# A nanobody against a glutaredoxin domain-containing protein from Finegoldia

The starting design is a 118-residue nanobody that rests its framework against a helix of the target, a glutaredoxin domain-containing protein from Finegoldia. CDR2 sits near the start of that helix, while CDR3 reaches across neighbouring loops. The structures and binding effects described here, however plausible, are computed rather than measured.

Target sequence: MKLKLYMSEKCPDCVDAIEILKNAGIDYEEINITDSMKNLKEFFTYRDNRKEFESIVKDNKVGVPMITDGKKIVFFEKLEDLRVFDED

Starting nanobody: EVQLVESGGGLVQPGGSLTLSCAASGFTNNDIVLAWYRQAPGKKRELVAGVNTGGSTGYMDSVKGRFTISRDNAKNSVYLQMNSLRAEDTAVYYCAAMDVGPDLRLYWGQGTLVTVSS

Computed backbone of the complex, before any changes:
């Protein structure tokens, strides 16, 4: 399973997410959206096109930490949130 | 209060040049990603160029080599130098800012119109 975590190291929720994922031994790729404009472009493709972002956009939030397998996305808070990727 | 104020839009002939400016104020931290989006009539808004506090830049493919984004960190201002303008560059250009603080937020300006026409 190829999971990507869109994050910024300055976001406390993202720091917490990274600790949770590493402690659980989850295999994932970190995509830092604030240090790489290439990564920011990738993230904004999700933010601009996915309906899951509607409330985030309304609240003027960026929408990290976000985990995706390329098809589904989740705004990650806890390890149980990864179950969405098992439902296929 | 966060404010983004764009300026520099206008009418320009194909092949011409134009510089857009955006002054960002009201942020509580100094780590701000600044960007330009544009929206042409009947199209969705698209990222044109971005720059982070450290000076890393990114561009959409169709503007690479023609547009240059730059910033003045002391003023939290961002500039878009647009050269070799084409009719397809006609759009409302929006300044956007991402506050890279604990509560990551995205802010938008009011937009400035750029028209490329003979």
């Amino acid at each position: 399973m190829k999971l990507k975590l869109y994050m910024s190291e300055k976001c406390p929720d993202c720091v917490d997410a990274i600790e949770i994922l590493k402690n659980a031994g989850i295999d994932y790729e970190e995509i830092n959206i604030t240090d790489s404009m290439k990564n920011l472009k990738e993230f904004f493709t999700y933010r601009d096109n996915r309906k899951e972002f509607e409330s985030i956009v309304k609240d003027n939030k960026v929408g990290v930490p976000m985990i995706t397998d390329g098809k589904k996305i989740v705004f990650f808070e806890k390890l149980e949130d990864l179950r969405v990727f098992d439902e296929d | 209060e966060v404010q983004l104020v764009e300026s520099g839009g206008g009418l320009v002939q194909p092949g011409g040049s134009l510089t857009l400016s955006c002054a960002a104020s009201g942020f509580t931290n100094n780590d701000i990603v600044l960007a330009w989006y544009r929206q042409a009539p009947g199209k969705k808004r698209e990222l044109v160029a971005g720059v982070n506090t450290g000076g890393s830049t990114g561009y959409m493919d169709s503007v690479k080599g023609r547009f240059t984004i730059s910033r003045d960190n002391a003023k939290n201002s961002v500039y878009l130098q647009m050269n070799s303008l084409r009719a397809e560059d006609t759009a409302v250009y929006y300044c956007a800012a991402m506050d890279v603080g604990p509560d990551l937020r995205l802010y938008w300006g009011q937009g400035t119109l750029v028209t490329v026409s003979s």

Numbering is sequential along each chain and follows no antibody scheme. In the binder's framework, Tyr37 hydrogen-bonds to target Asp48 and joins Leu47 against target Phe44. The backbone of binder Tyr59 bonds to target Lys41, and that of binder Leu106 pairs with the backbone of target Asn60. Each mutant is built on the best design so far and compared with it.

## V100Y

The predicted effect of this CDR3 replacement is negative. Binder Val100 lies against target Lys10 and Thr34, and tyrosine keeps both while reaching Ser8. However, binder Pro102 leaves target Pro12, and binder Tyr37 loses its hydrogen bond to target Asp48. The larger ring may fit only by shifting the binder, and Val100 stays.

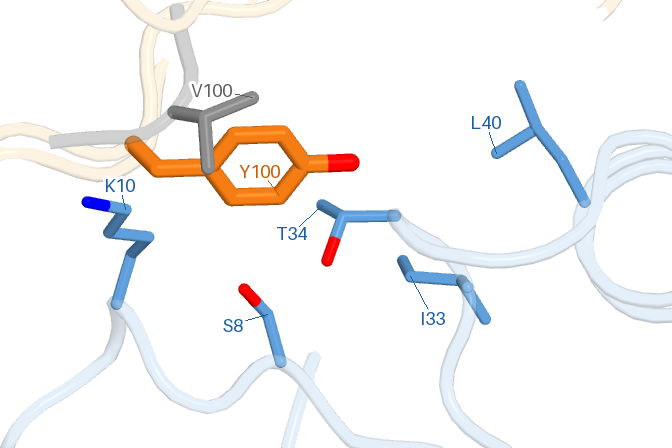
V100Y beside target Ser8, Lys10 and Thr34, with the old side chain gray, the new one orange and target residues blue. Dashes in these pictures mark polar contacts in a single prediction; the text counts only contacts that most of the models share.

## N52L

With leucine at this CDR2 position, the modelled interface improves. Binder Asn52 hydrogen-bonds to the backbone of target Thr34 and touches Met37. Leucine gives up the bond but lies along the whole target stretch from Thr34 to Met37. Elsewhere, binder Met98 moves from target Leu40 to Phe44, and binder Val33 and Tyr37 lose their packing against target Met37 and Phe44, respectively. Broad nonpolar coverage seems to be worth more here than one hydrogen bond. N52L is carried forward.

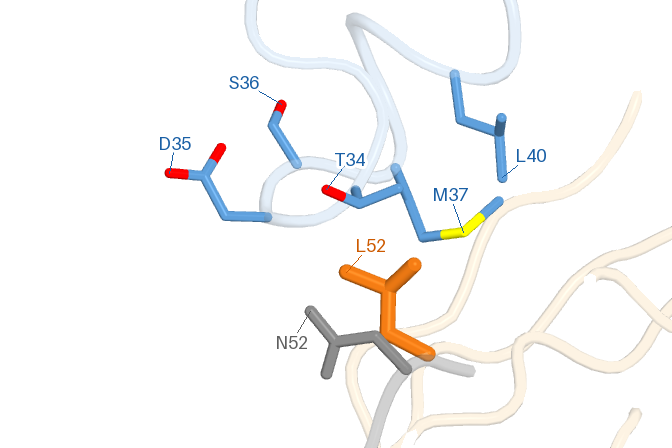
N52L alongside target Thr34, Asp35, Ser36 and Met37.

## R105Q

Predicted affinity is essentially unchanged. Arg105 in the binder's CDR3 hydrogen-bonds to the backbone of target Asp59, whereas glutamine bonds to the backbone of neighbouring Asn60. This looks like an even trade, suggesting that the positive charge matters little. The best design so far keeps Arg105.

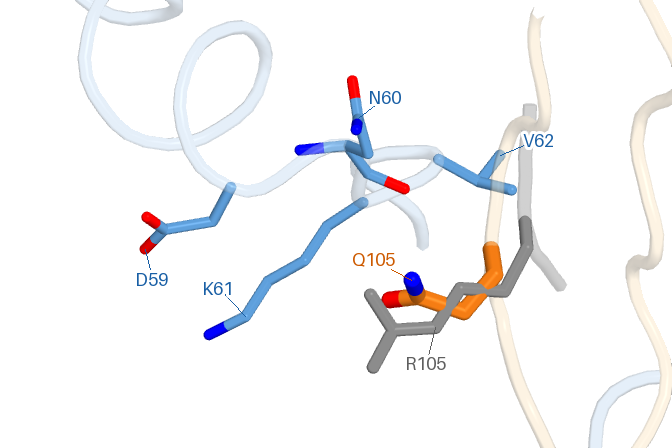
R105Q near target Asp59, Asn60 and Lys61.

## T57Y, G58M and P102L

Together, these replacements are predicted to destabilize the complex. In CDR2, Tyr57 only grazes target Met37, as threonine does, while Met58 makes fuller contact with it. In CDR3, Leu102 takes over proline's contact with target Pro12.

Binder Leu104 exchanges its packing against target Val62 for a backbone hydrogen bond, and binder Asp31 and Val100 gain contacts. The backbone bond from binder Tyr59 to target Lys41 disappears, though so does a close approach between that lysine and binder Lys64. No single replacement can be blamed for this mixed picture, and none is kept.

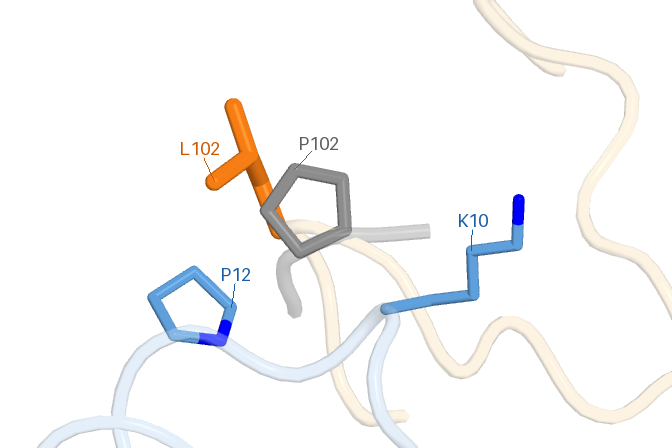
P102L next to target Lys10 and Pro12.

## S56N and G58D

This CDR2 pair is computed to be favorable. Binder Ser56 and Gly58 hardly reach target Met37. Asn56 now hydrogen-bonds to its backbone, and Asp58 fits against target Met37, Lys38 and Lys41, forming a salt bridge with Lys41. A carboxylate plausibly suits this lysine-rich part of the helix, although the two replacements are not tested separately.

Packing also shifts nearby: binder Val33 and Met98 meet target Leu40, binder Leu106 takes over from Met98 at target Phe44, and binder Leu104 leaves target Cys11. Both replacements join the best design so far.

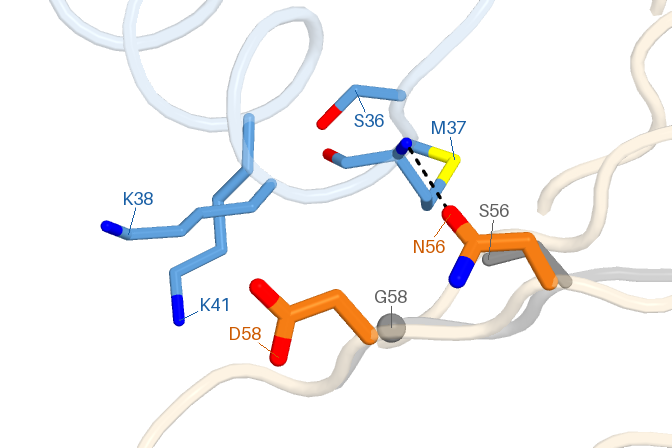
S56N and G58D facing target Met37, Lys38 and Lys41.

## D58E, L104I and R105S

Predicted affinity decreases sharply. Binder Glu58 retains aspartate's contacts, including the salt bridge to target Lys41, and Ile104 touches target Val62 as leucine does. Binder Ser105 loses arginine's bond to target Asp59 and only brushes Val62. These modest changes in contact do not explain so large a drop. The mutant is discarded.

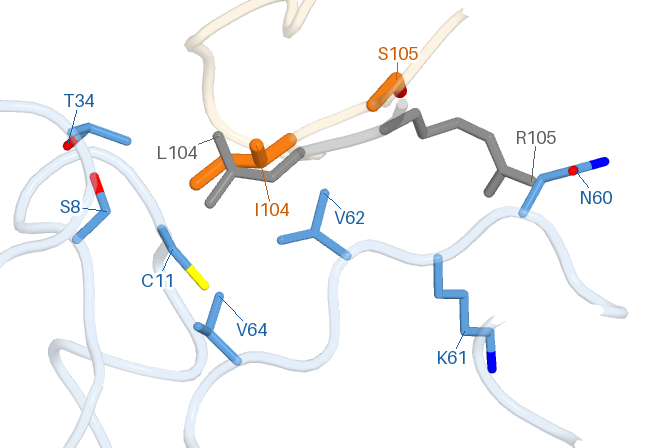
L104I and R105S among target Cys11, Asn60, Lys61 and Val62.

## G101S and P102D

The modelled interface deteriorates markedly with these CDR3 replacements. Binder Gly101 skims target Lys10 and Pro102 rests on target Pro12, but neither Ser101 nor Asp102 holds a lasting contact. Binder Arg105 also loses its bond to target Asp59. Glycine permits unusual backbone angles and proline restricts them, so replacing both may reshape the loop as well as remove a nonpolar contact. Neither is adopted.

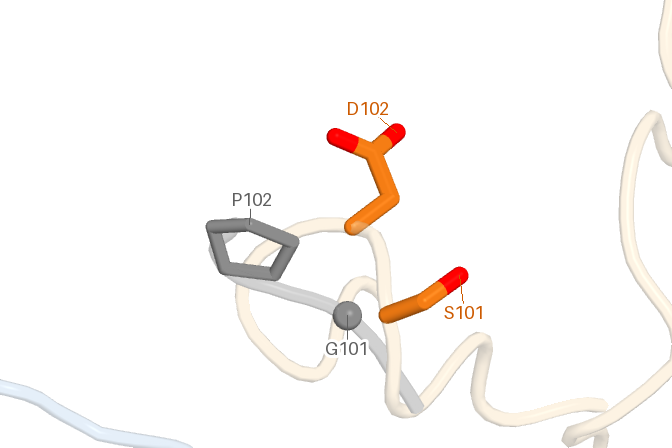
G101S and P102D, with the old binder laid onto the new pose and no target residue near enough to draw.

## V33I, T53R and M98V

This combination is predicted to stabilize the complex. In CDR1, Ile33 keeps valine's contact with target Leu40 and extends to Thr34. Binder position 53 has no stable contact as either threonine or arginine. In CDR3, Met98 sits against target Leu40 and Val62, while the shorter Val98 only grazes them and Phe44. Binder Leu104 gains target Ser8, and binder Leu106 leaves target Phe44.

A larger side chain at 33 and a smaller one at 98 may share the space around target Leu40 better, but their individual contributions are unknown. All three replacements are carried forward.

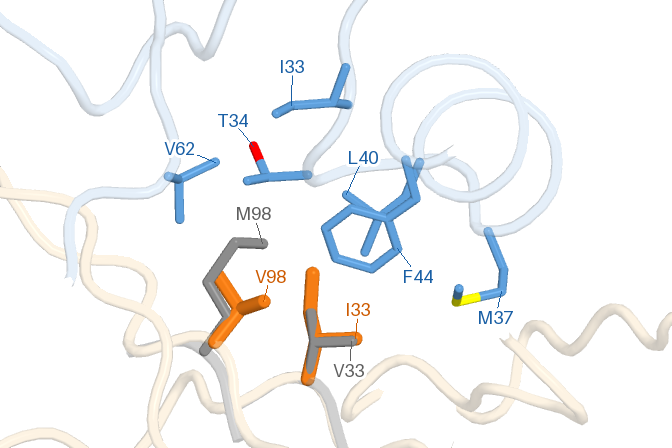
V33I and M98V around target Thr34, Leu40, Phe44 and Val62.

## L104I and R105Y

The computed effect is neutral. Binder Ile104 preserves the packing and backbone bond with target Val62 but lacks leucine's contacts with Ser8 and Cys11. Binder Tyr105 trades the bond to target Asp59 for contact with Asn60 and Lys61, and binder Leu106 regains target Phe44. Gains and losses may cancel, and the best design so far stands.

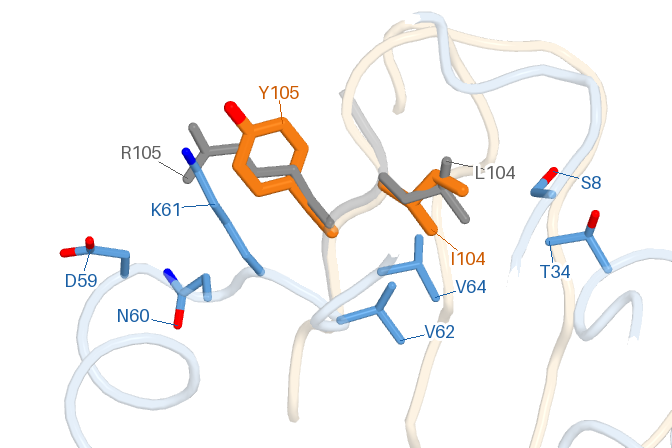
L104I and R105Y near target Ser8 and the stretch from Asp59 to Val62.

## T57W and L106Q

The predicted effect is strongly negative. Binder Trp57, like threonine, scarcely meets target Met37. Binder Gln106 keeps the backbone pairing with target Asn60 and hydrogen-bonds to target Arg47, where leucine makes a packing contact. Although binder Val98 gains target Val62, the framework loosens: Tyr37 loses target Asp48 entirely, and Leu47 parts from target Phe44. That loss probably outweighs the new bond, and either replacement could cause it. Both are dropped.

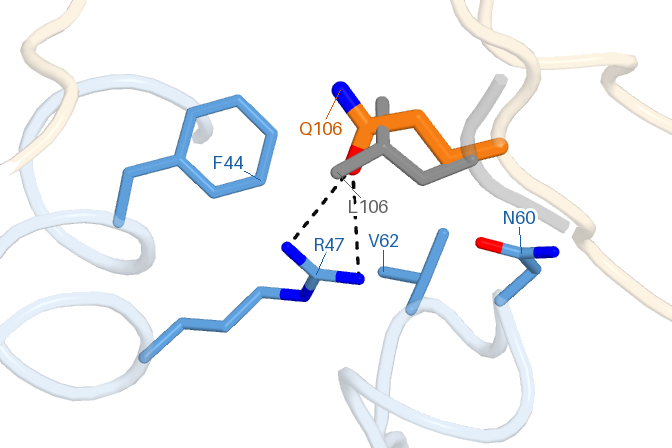
L106Q amid target Phe44, Arg47 and Asn60.

## Y59W and P102D

This mutant is computed to be highly unfavorable. Binder Trp59 retains tyrosine's backbone bond to target Lys41, while Asp102 again forfeits proline's contact with target Pro12. A second large setback involving P102D casts suspicion on it, though it is never tested alone. Tyr59 and Pro102 remain.

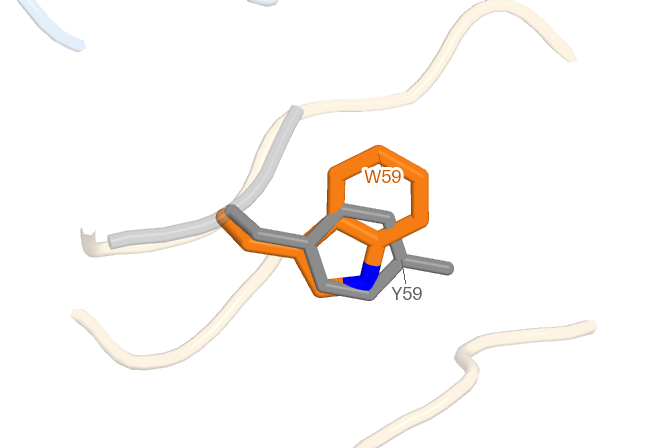
Y59W, with no target residue close enough to be shown.

## I33K, P102W and L104V

Predicted affinity decreases steeply. In the best design so far, binder Ile33 contacts target Thr34 and Leu40, Pro102 meets target Pro12, and Leu104 covers target Ser8, Cys11 and Val62. The mutant cannot be placed reliably on the target, so its contacts are unknown. A charge beside target Leu40 or altered bulk in CDR3 could be responsible. None of the replacements is retained.

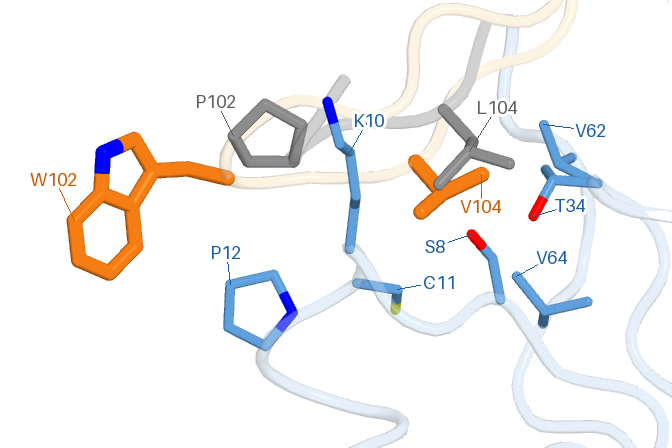
L104V and P102W with target Ser8, Cys11, Pro12 and Val62.

## N56D

The modelled interface neither improves nor deteriorates appreciably. Aspartate at binder position 56 hydrogen-bonds to the backbone of target Met37 just as asparagine does. Both offer an acceptor oxygen at similar reach, and the added charge seems to bring no net benefit. Asn56 stays.

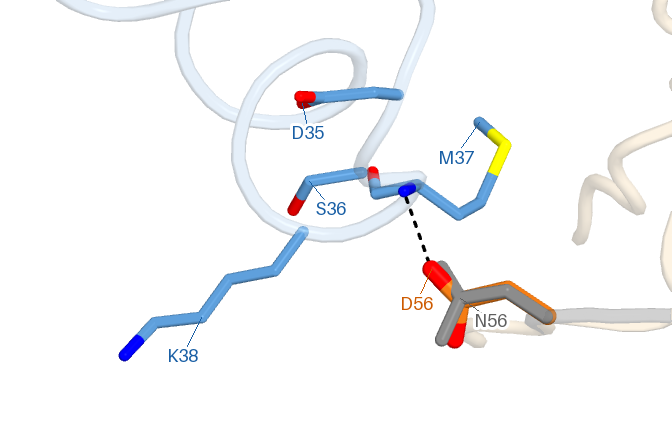
N56D beside target Ser36, Met37 and Lys38.

## V51D

This lone CDR2 replacement is predicted to destabilize the complex greatly. Both valine and aspartate make only glancing contact with target Met37, so the damage appears indirect. Binder Tyr37 loses target Asp48 and binder Leu47 loses target Phe44, while binder Arg53 gains a bond to the backbone of target Thr34 and Leu106 returns to Phe44. Position 51 usually faces a nanobody's core, where a charge could distort the binding surface. Val51 is kept.

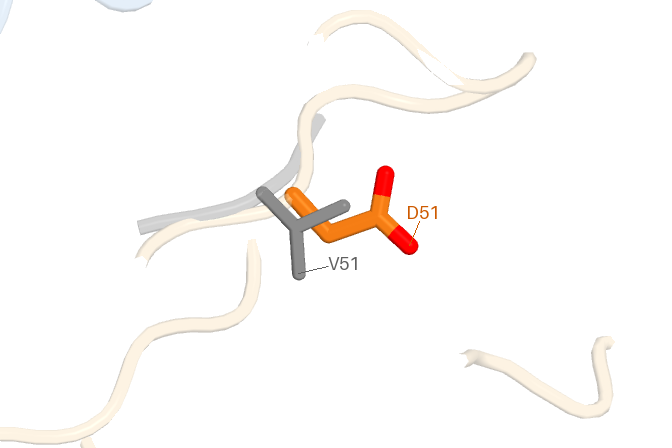
V51D, with no target residue within drawing distance.

## L104M

Predicted affinity holds about level. Binder Met104 keeps leucine's contacts with target Ser8, Cys11 and Val62, including the backbone bond, and adds Thr34 and Val64. The cost of ordering a more flexible side chain may offset the wider contact. The best design so far retains Leu104.

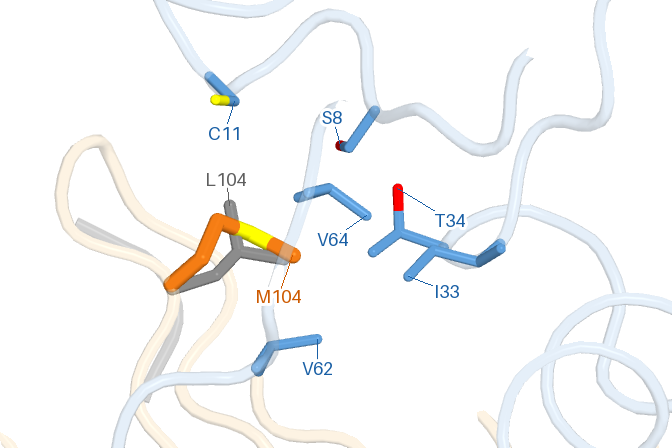
L104M surrounded by target Ser8, Cys11, Thr34, Val62 and Val64.

## V98Y and R105F

With these two aromatic replacements in CDR3, the modelled interface deteriorates severely. Binder Tyr98 presses against target Phe44, which valine only brushes, and Phe105 swaps the bond to target Asp59 for contact with Asn60 and Lys61. Once more, binder Tyr37 and Leu47 lose target Asp48 and Phe44. Because tyrosine at 105 is tolerated alongside L104I, crowding by Tyr98 is the likelier cause, though unproven. Neither replacement is kept.

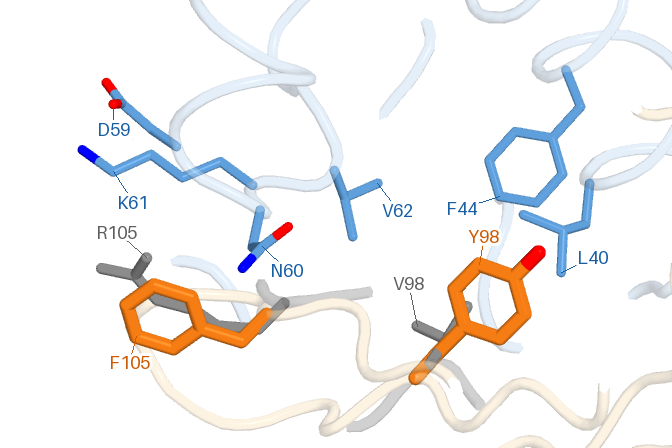
V98Y and R105F near target Phe44, Asn60 and Lys61.

## The final design

The best design overall carries V33I, N52L, T53R, S56N, G58D and M98V. Its predicted binding is far better than that of the starting design, and its interface is modelled with confidence.

Final nanobody: EVQLVESGGGLVQPGGSLTLSCAASGFTNNDIILAWYRQAPGKKRELVAGVLRGGNTDYMDSVKGRFTISRDNAKNSVYLQMNSLRAEDTAVYYCAAVDVGPDLRLYWGQGTLVTVSS

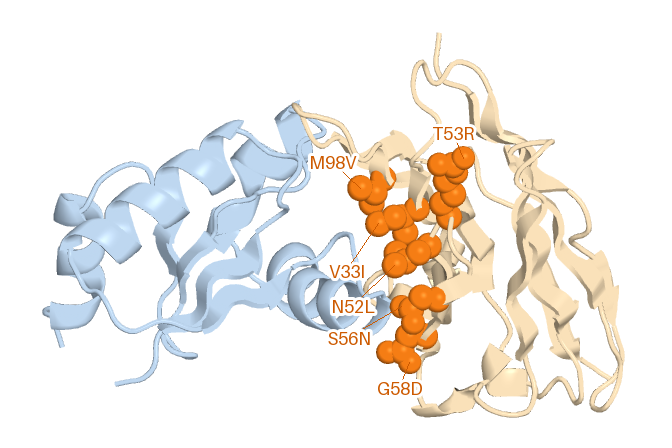
The final complex, with the target pale blue, the binder pale orange and the side chains that differ from the start as orange spheres.

## What this target wants from a binder

Along the target helix, the predictions favor binder Tyr37 and Leu47 against Phe44, with the tyrosine hydrogen-bonded to Asp48. Near the helix's start, they favor leucine at binder position 52, the only gain traced to a single replacement. The best combination also has a hydrogen-bond acceptor at 56 for the backbone of target Met37, aspartate at 58 for target Lys41, and isoleucine at 33 with a compact valine at 98 near target Leu40.

Across the target's loops, they favor binder Val100, the Gly101–Pro102 pair beside target Pro12, leucine or methionine at 104, and leucine at 106. The last two positions make backbone bonds to target Val62 and Asn60. Binder position 105 is more permissive, accepting arginine, glutamine or, together with Ile104, tyrosine.

The predictions argue against aspartate at binder position 51 and tyrosine at 100. With less certainty, since the replacements come in combinations, they also disfavor aspartate at 102, lysine at 33 and large rings at 57 or 98. Every mutant that breaks the bond between binder Tyr37 and target Asp48 is predicted to bind worse, whatever contacts it adds.